# Tuning a nanobody against a Helicobacter dihydroneopterin aldolase/epimerase domain-containing protein

Target sequence: MPQSYEIVLENLSTQVIIGTLPSERERAQRVRIEAYICYERDGEAFLDYAQVRESIITHLQQARYYLLEEACDGVVAMLCARFPLITKLTLTLKKPDIFQDCCVGIRKSYP

Starting nanobody (VHH): QVQLVESGGGLVQAGGSLRLSCAASGSIKVPLAMGWYRQAPGKQRELVAAILINGYTFYADSVKGRFTISRDNAKNTVYLQMNSLKPGDTAVYYCNLIVLRGFRPGRYWGQGTQVTVSS

Modelled complex:
Amino acid sequence: MPQSYEIVLENLSTQVIIGTLPSERERAQRVRIEAYICYERDGEAFLDYAQVRESIITHLQQARYYLLEEACDGVVAMLCARFPLITKLTLTLKKPDIFQDCCVGIRKSYP
Amino acid sequence: QVQLVESGGGLVQAGGSLRLSCAASGSIKVPLAMGWYRQAPGKQRELVAAILINGYTFYADSVKGRFTISRDNAKNTVYLQMNSLKPGDTAVYYCNLIVLRGFRPGRYWGQGTQVTVSS
Repeated sequence: MPQSYEIVLENLSTQVIIGTLPSERERAQRVRIEAYICYERDGEAFLDYAQVRESIITHLQQARYYLLEEACDGVVAMLCARFPLITKLTLTLKKPDIFQDCCVGIRKSYP
Repeated sequence: QVQLVESGGGLVQAGGSLRLSCAASGSIKVPLAMGWYRQAPGKQRELVAAILINGYTFYADSVKGRFTISRDNAKNTVYLQMNSLKPGDTAVYYCNLIVLRGFRPGRYWGQGTQVTVSS
């Protein structure tokens, strides 16, 4: 019988090109990433959280998205394509360094 | 429902080329990605290439530089151009469509098309 599990990725940070401002297109900024990823396991198949982590970082660094909304949609689509065991996920991307008094981000749930 | 029809498989000598096509028909909701997976005898199904709704592409390391995925949105069709084929590329190739649906991503699979690469 399949069993359901959830990968919890919290406090993941990396430097990426993201945003529409000229300075943002020229200089990477810190992005903070949180992901909660449900999968079903049947037999020996499993979802490798190290590969998931690396896939998120690599995709964001290569894609150079303009909007956080675009980045959320792209990472979710990438994860679903690379990891067919995923059944549900929630992704949050934040730009912690753009305002002195708050941390802003975009969250996307899938479905 | 959605139906996926693959075509273009066959027998080819090493170094040759094939082009796979996958046409999607039926009620297509919110597409996220289309792609190609393959399964050799005794092995698990593995990702070969995918194209996301935003146009971004992925390739398995073993096919980078040799295979190219593309999409024709007007025809709801995804293509895989396979060049410089090797015997290790022999497998059943499955088209996959990922859509947003309710509480789960919906995954649709084609019937598979055999690709055989002889030495």

The site centred on a helical stretch of the target around A77, M78, C80, A81 and R82, flanked by H59, A63, Y65, P84 and Y110. The nanobody met it with all three CDRs and framework residues Y37 and L47. Numbering is sequential along each chain, not by an antibody scheme.

All structures and outcomes here were predicted, and none was measured. Each mutant was built from and compared with the best design so far, called the parent sequence.

## 1. L52F and I98Y

Computed binding went down with L52F and I98Y. In the parent sequence, L52 in CDR2 lay against target A77 and M78, and I98 in CDR3 against target C80 and A81. The mutant could not be placed reliably. Two aromatic rings may have been too bulky for this close fit, but either mutation could have been responsible.

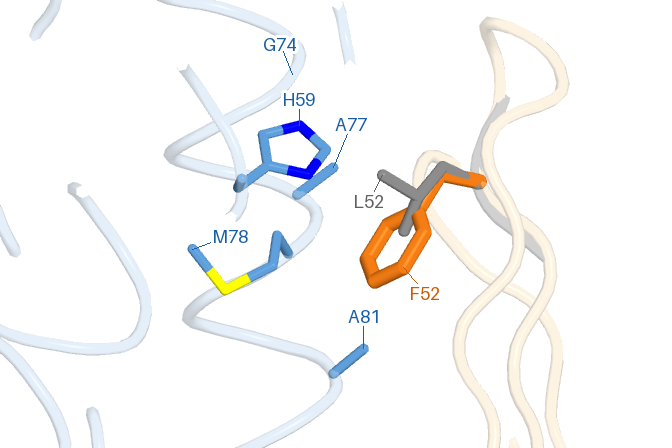
L52F laid onto the earlier pose near target A77 and M78, with the old side chain gray, the new one orange and target residues blue. These views use one predicted model apiece and draw its polar contacts as dashes; some don't hold up in repeat predictions, and the text doesn't count them.

## 2. R107I

R107I lowered computed binding. The CDR3 arginine had hydrogen-bonded to the backbone of target C80 and rested against target P84. Isoleucine is shorter and its side chain cannot donate a hydrogen bond, which may explain why no dependable binding mode emerged.

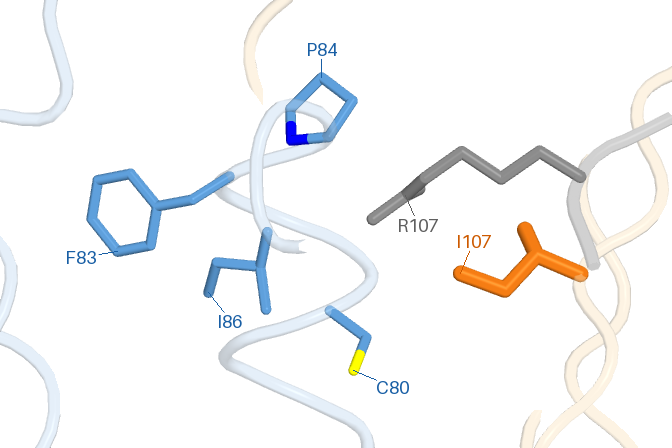
R107I with target C80, F83, P84 and I86.

## 3. R107Y

With R107Y, computed binding also went down, and the nanobody's placement was again uncertain. Tyrosine can donate a hydrogen bond, but its rigid ring perhaps could not mimic arginine's reach to the target C80 backbone from the loop as it then stood.

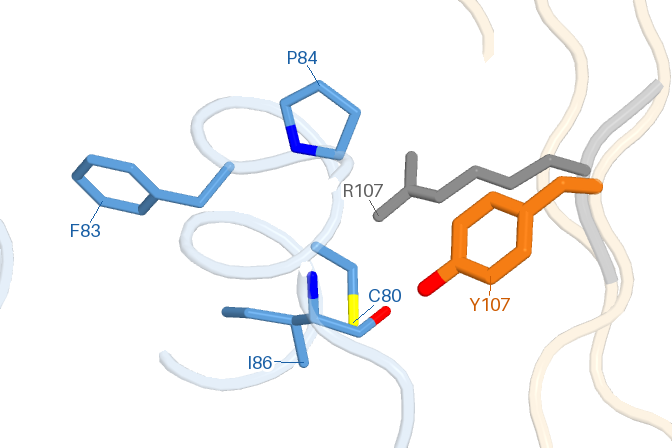
R107Y laid onto the earlier pose beside target C80, F83, P84 and I86.

## 4. F58L

F58L sent computed binding sharply up. In CDR2, both the old phenylalanine and the new leucine touched target M78 and R82, so the contacts alone did not explain the gain. The smaller side chain may have nestled more comfortably against the methionine and the arginine's hydrocarbon stem. This mutant became the parent sequence.

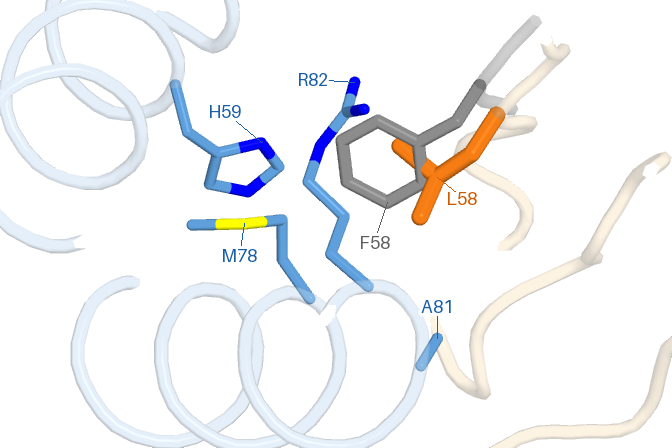
F58L with target H59, M78, A81 and R82.

## 5. I98M

Computed binding fell with I98M. In the current parent sequence, CDR3's I98 touched target C80 and Y110. Methionine reached C80 and A81 instead, and the nanobody's Y37 lost contact with target P84. A flexible chain was plausibly a poorer fit here than compact, branched isoleucine.

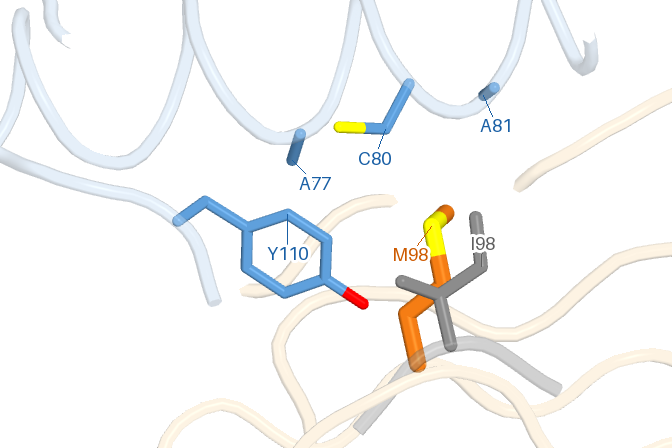
I98M with target A77, C80, A81 and Y110.

## 6. Y56W and R107E

Together, Y56W and R107E drove computed binding far down. Y56 in CDR2 had lain against target H59 and A63 and hydrogen-bonded to Q62, while R107 bonded to the target C80 backbone. No trustworthy complex was predicted. Glutamate cannot donate to a backbone carbonyl, and tryptophan adds bulk while removing a hydroxyl, so both were suspects.

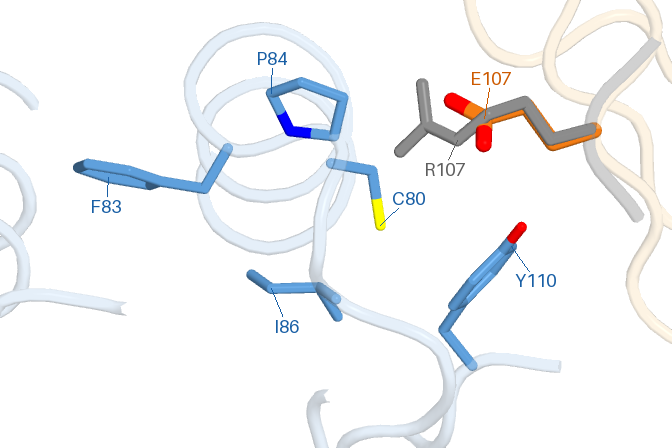
R107E laid onto the earlier pose near target C80, F83, P84, I86 and Y110.

## 7. L32M

L32M raised computed binding and was carried forward. This CDR1 position traded target A77 and Y110 for D73. Elsewhere on the nanobody, L100 gained target D73 and V76, L52 exchanged target A77 for G74, L47 left target R82, and I98 left target Y110. The benefit may have come from this broader resettling along the helix more than from methionine's own contact.

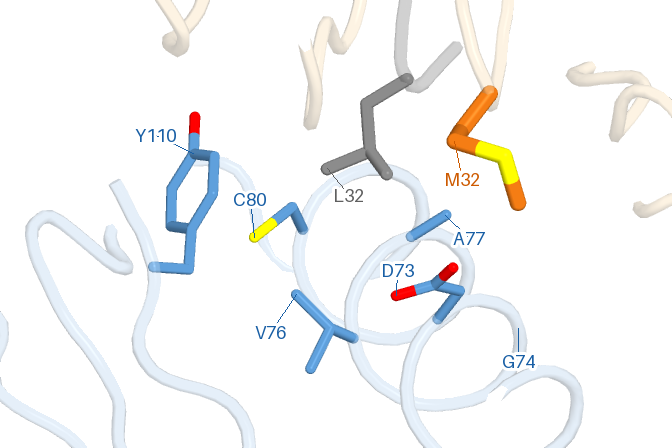
L32M with target D73, V76, A77 and Y110.

## 8. A33I and L100S

The pair A33I and L100S brought computed binding steeply down. In CDR1, A33 had only grazed target A77 and A81, whereas isoleucine pressed against both and C80. In CDR3, L100 had covered target D73, V76, K108 and Y110, and serine held no stable contact. The nanobody's M32 also moved from target D73 to Y110. Losing the leucine's nonpolar surface was a plausible cause, as was crowding by isoleucine.

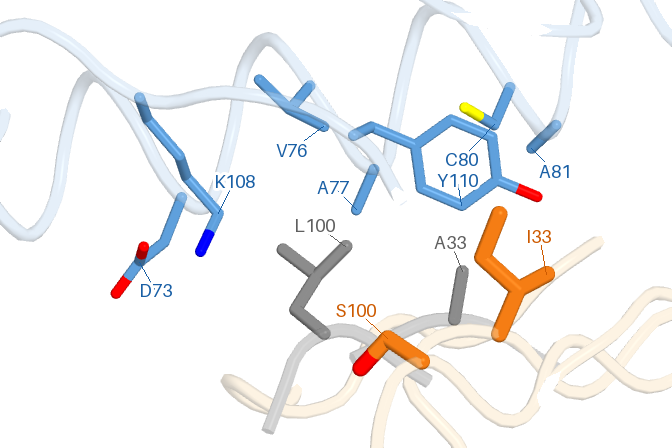
A33I and L100S with target D73, V76, A77, C80, A81, K108 and Y110.

## 9. P105I and R107Y

Computed binding went up when P105I was combined with R107Y, giving a new parent sequence with a shifted pose. In CDR3, P105 had only brushed target P111. Isoleucine lay against target C80 and T87 and formed a backbone-to-backbone hydrogen bond with T87, a strand residue. Unlike proline, isoleucine has a backbone NH, which may have helped this pairing.

R107 had been bonding to the backbone of target C80, F83, P84 and I86. Tyrosine kept the bond to I86 and rested against C80, P84 and I86. Since R107Y alone had lowered computed binding in an earlier background, its effect probably depended on its surroundings. P105I was never tested alone.

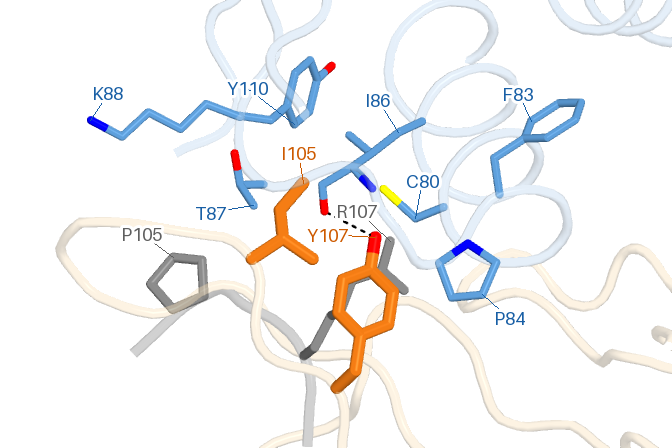
P105I and R107Y with target C80, P84, I86 and T87.

## 10. A33S

A33S left computed binding about level and was not kept. The CDR1 alanine had skimmed target A77 and A81, and serine skimmed only A81, while the nanobody's Y37 lost target P84. The added hydroxyl apparently found nothing useful to do beside these alanines.

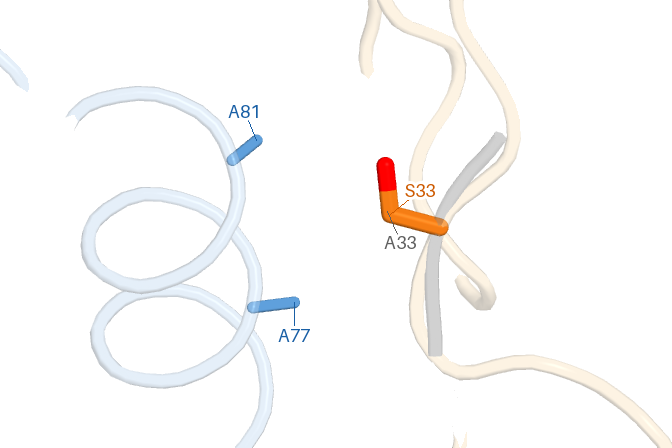
A33S with target A77 and A81.

## 11. L100I

Computed binding hardly moved with L100I, so leucine stayed. In the shifted pose, CDR3's L100 sat against target Y110 and P111, and isoleucine did the same. These two rings seemed to accept either shape of branched hydrocarbon.

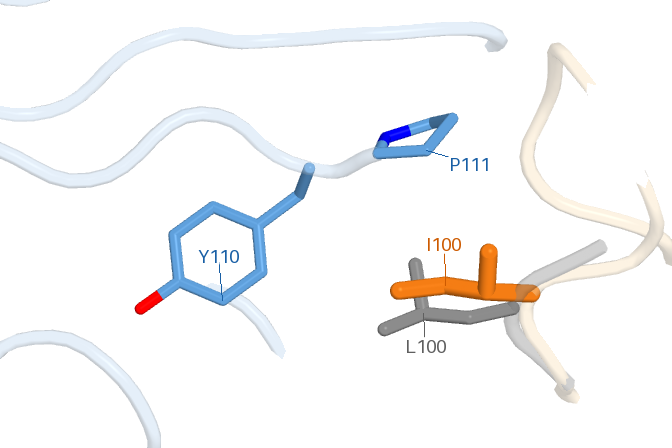
L100I with target Y110 and P111.

## 12. I98Y and R101S

I98Y with R101S, both in CDR3, took computed binding down. Tyrosine retained isoleucine's contacts with target C80 and A81, and added contact with A77 and a hydrogen bond to its backbone. Serine gave up arginine's faint touch on target P111, and the nanobody's M32 lost target V76. The ring may have disturbed its neighbours despite the new bond, though R101S could also have contributed.

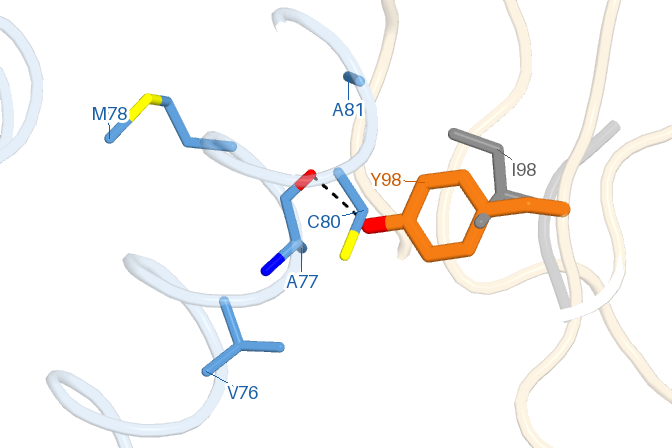
I98Y with target V76, A77, C80 and A81.

## 13. M32L and A50F

Computed binding rose with M32L and A50F, and both were carried forward. The restored CDR1 leucine touched target A77 and C80, where methionine had touched V76 and A77. In CDR2, A50 had scarcely reached target A81, and phenylalanine made firm contact, plausibly filling a gap above that small residue.

The nanobody's L47, L52 and N54 gained contact with target A81, G74 and Y65 respectively, while its Y37 lost target P84. Neither mutation was isolated in this pose, so the credit belonged to the pair.

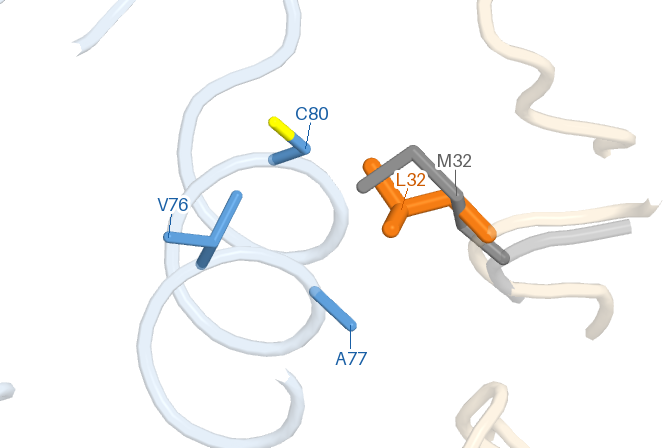
M32L with target V76, A77 and C80.

## 14. N54Y and I98K

A large drop in computed binding followed N54Y and I98K. N54 in CDR2 had hydrogen-bonded to target Y65 and the E70 backbone. Tyrosine gave up those bonds, lying against target E70 and D73 and bonding to D73. Lysine kept I98's contacts with target C80 and A81 and bonded to the C80 backbone, but brought a charge into a largely nonpolar patch. Either change could have been costly, and the nanobody's L32, L52 and W109 also lost contacts.

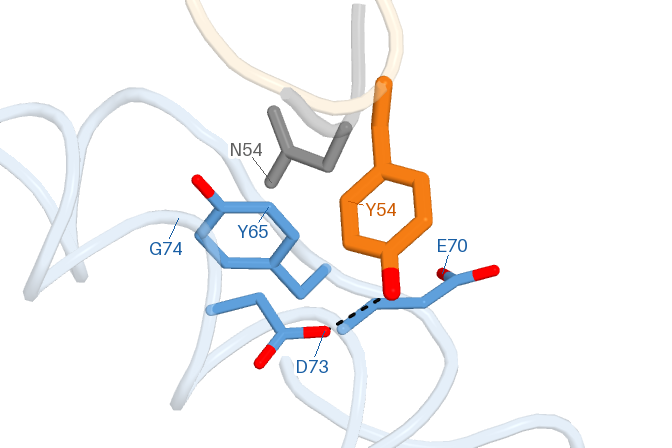
N54Y with target Y65, E70, D73 and G74.

## 15. L52V and Y56L

L52V and Y56L, both in CDR2, sent computed binding a long way down. L52 had spanned target G74, A77 and M78, but valine reached only A77. Y56 had rested on target H59 and A63, whereas leucine merely grazed H59, Y65 and G74. The nanobody's N54 lost its bond to target Y65, and its L32 lost target A77 and C80. Shortening both side chains probably loosened the hold on the helices.

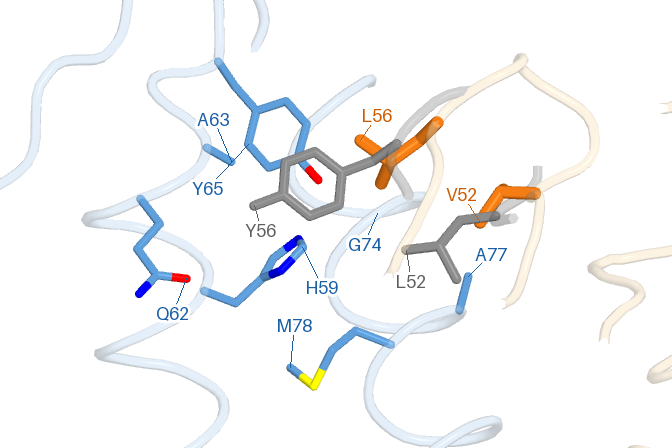
L52V and Y56L with target H59, A63, Y65, G74, A77 and M78.

## 16. Y56M

With Y56M, computed binding was essentially unchanged, and tyrosine was retained. Methionine kept target A63 and swapped H59 for Y65, while the nanobody's L52 lost target G74. An aromatic ring was evidently dispensable at this CDR2 position, perhaps because methionine was long enough to reach the surface.

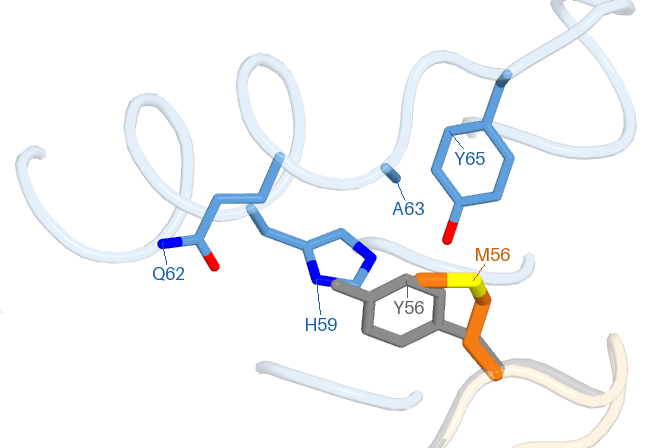
Y56M with target H59, Q62, A63 and Y65.

## 17. F50I and L58M

Computed binding slipped down under F50I and L58M. Both CDR2 positions kept their partners, target A81 and M78 respectively. However, the nanobody's L47 lost target A81 and R82, and its L32 lost target C80. The original pair may have supported the surrounding fit better, though the two effects could not be separated.

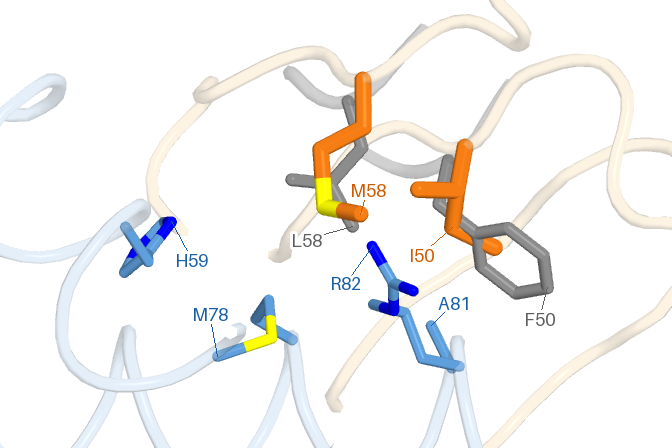
F50I and L58M with target H59, M78, A81 and R82.

## 18. L52V and I105R

Combining L52V with I105R pushed computed binding far down and left the pose in doubt. L52 had covered target G74, A77 and M78, while I105 touched target C80 and paired with the T87 backbone. Valine has less reach, and arginine would bring positive charge near target K88. Both were plausible causes.

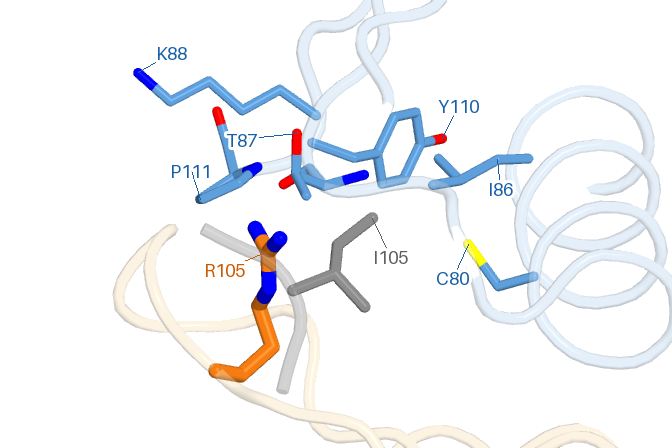
I105R laid onto the earlier pose near target C80, I86, T87 and K88.

## 19. R104Y and Y107M

R104Y and Y107M, both in CDR3, moved computed binding down. R104 had formed a salt bridge with target E40 and touched T87, and tyrosine touched T87 and K88 without the bridge. Methionine kept only target P84, giving up Y107's contacts with C80 and I86 and its bond to the I86 backbone. The nanobody's I105 gained target K88, but its W109 lost P84. The missing polar anchors offered a likely explanation, with neither tested separately.

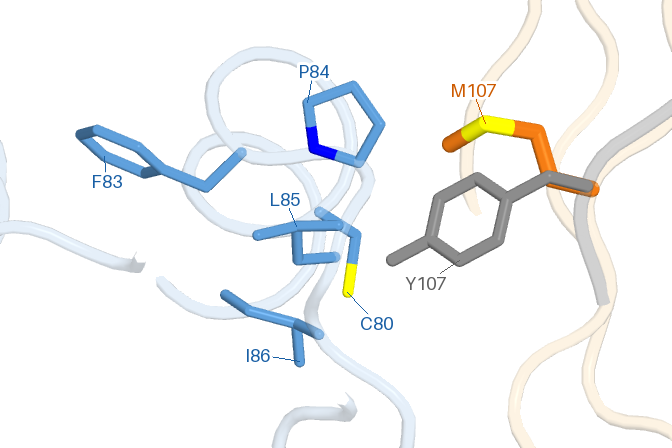
Y107M with target C80, P84 and I86.

## The best design

Mutant 13 was the best overall, with a confidently modelled interface and computed binding far above the start. It carried A50F, F58L, P105I and R107Y, with position 32 back at leucine.

Final sequence: QVQLVESGGGLVQAGGSLRLSCAASGSIKVPLAMGWYRQAPGKQRELVAFILINGYTLYADSVKGRFTISRDNAKNTVYLQMNSLKPGDTAVYYCNLIVLRGFRIGYYWGQGTQVTVSS

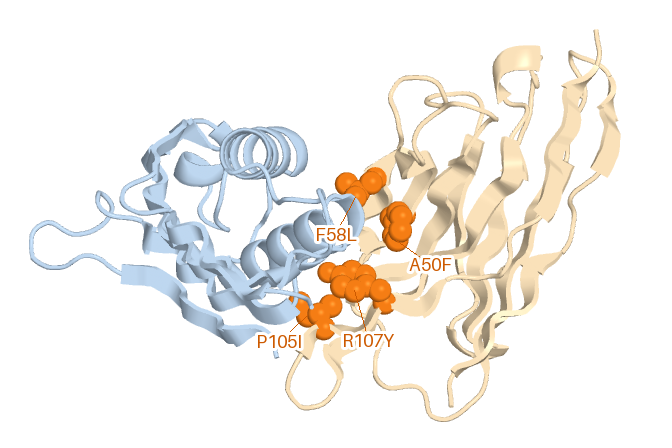
The final complex, with the target pale blue, the nanobody pale orange and side chains that differ from the start as orange spheres.

## What this target wants from a binder

The predictions favored nonpolar cover over the target helix from G74 to R82, supplied by the nanobody's L32, L47, F50, L52, L58 and I98. Leucine in place of phenylalanine at 58 was the clearest single gain. Every mutant that replaced L52 or I98 lowered computed binding, although only I98M was tested alone.

Around that core, the modelled interface used polar anchors. The nanobody's Y37 bonded to the target A81 backbone, N54 to target Y65 and E70, and R104 to target E40. In CDR3, the predictions favored I105 and Y107 together, bonded to the backbone of target T87 and I86. There was some freedom in the nanobody at 33 (alanine or serine), 56 (tyrosine or methionine) and 100 (leucine or isoleucine).

The predictions argued against replacing R107 while P105 remained. With less certainty, because these came in pairs, they also disfavored shortening L52, putting a ring or charge at 98, making 100 small and polar, and trading away N54 or R104, even for new contacts.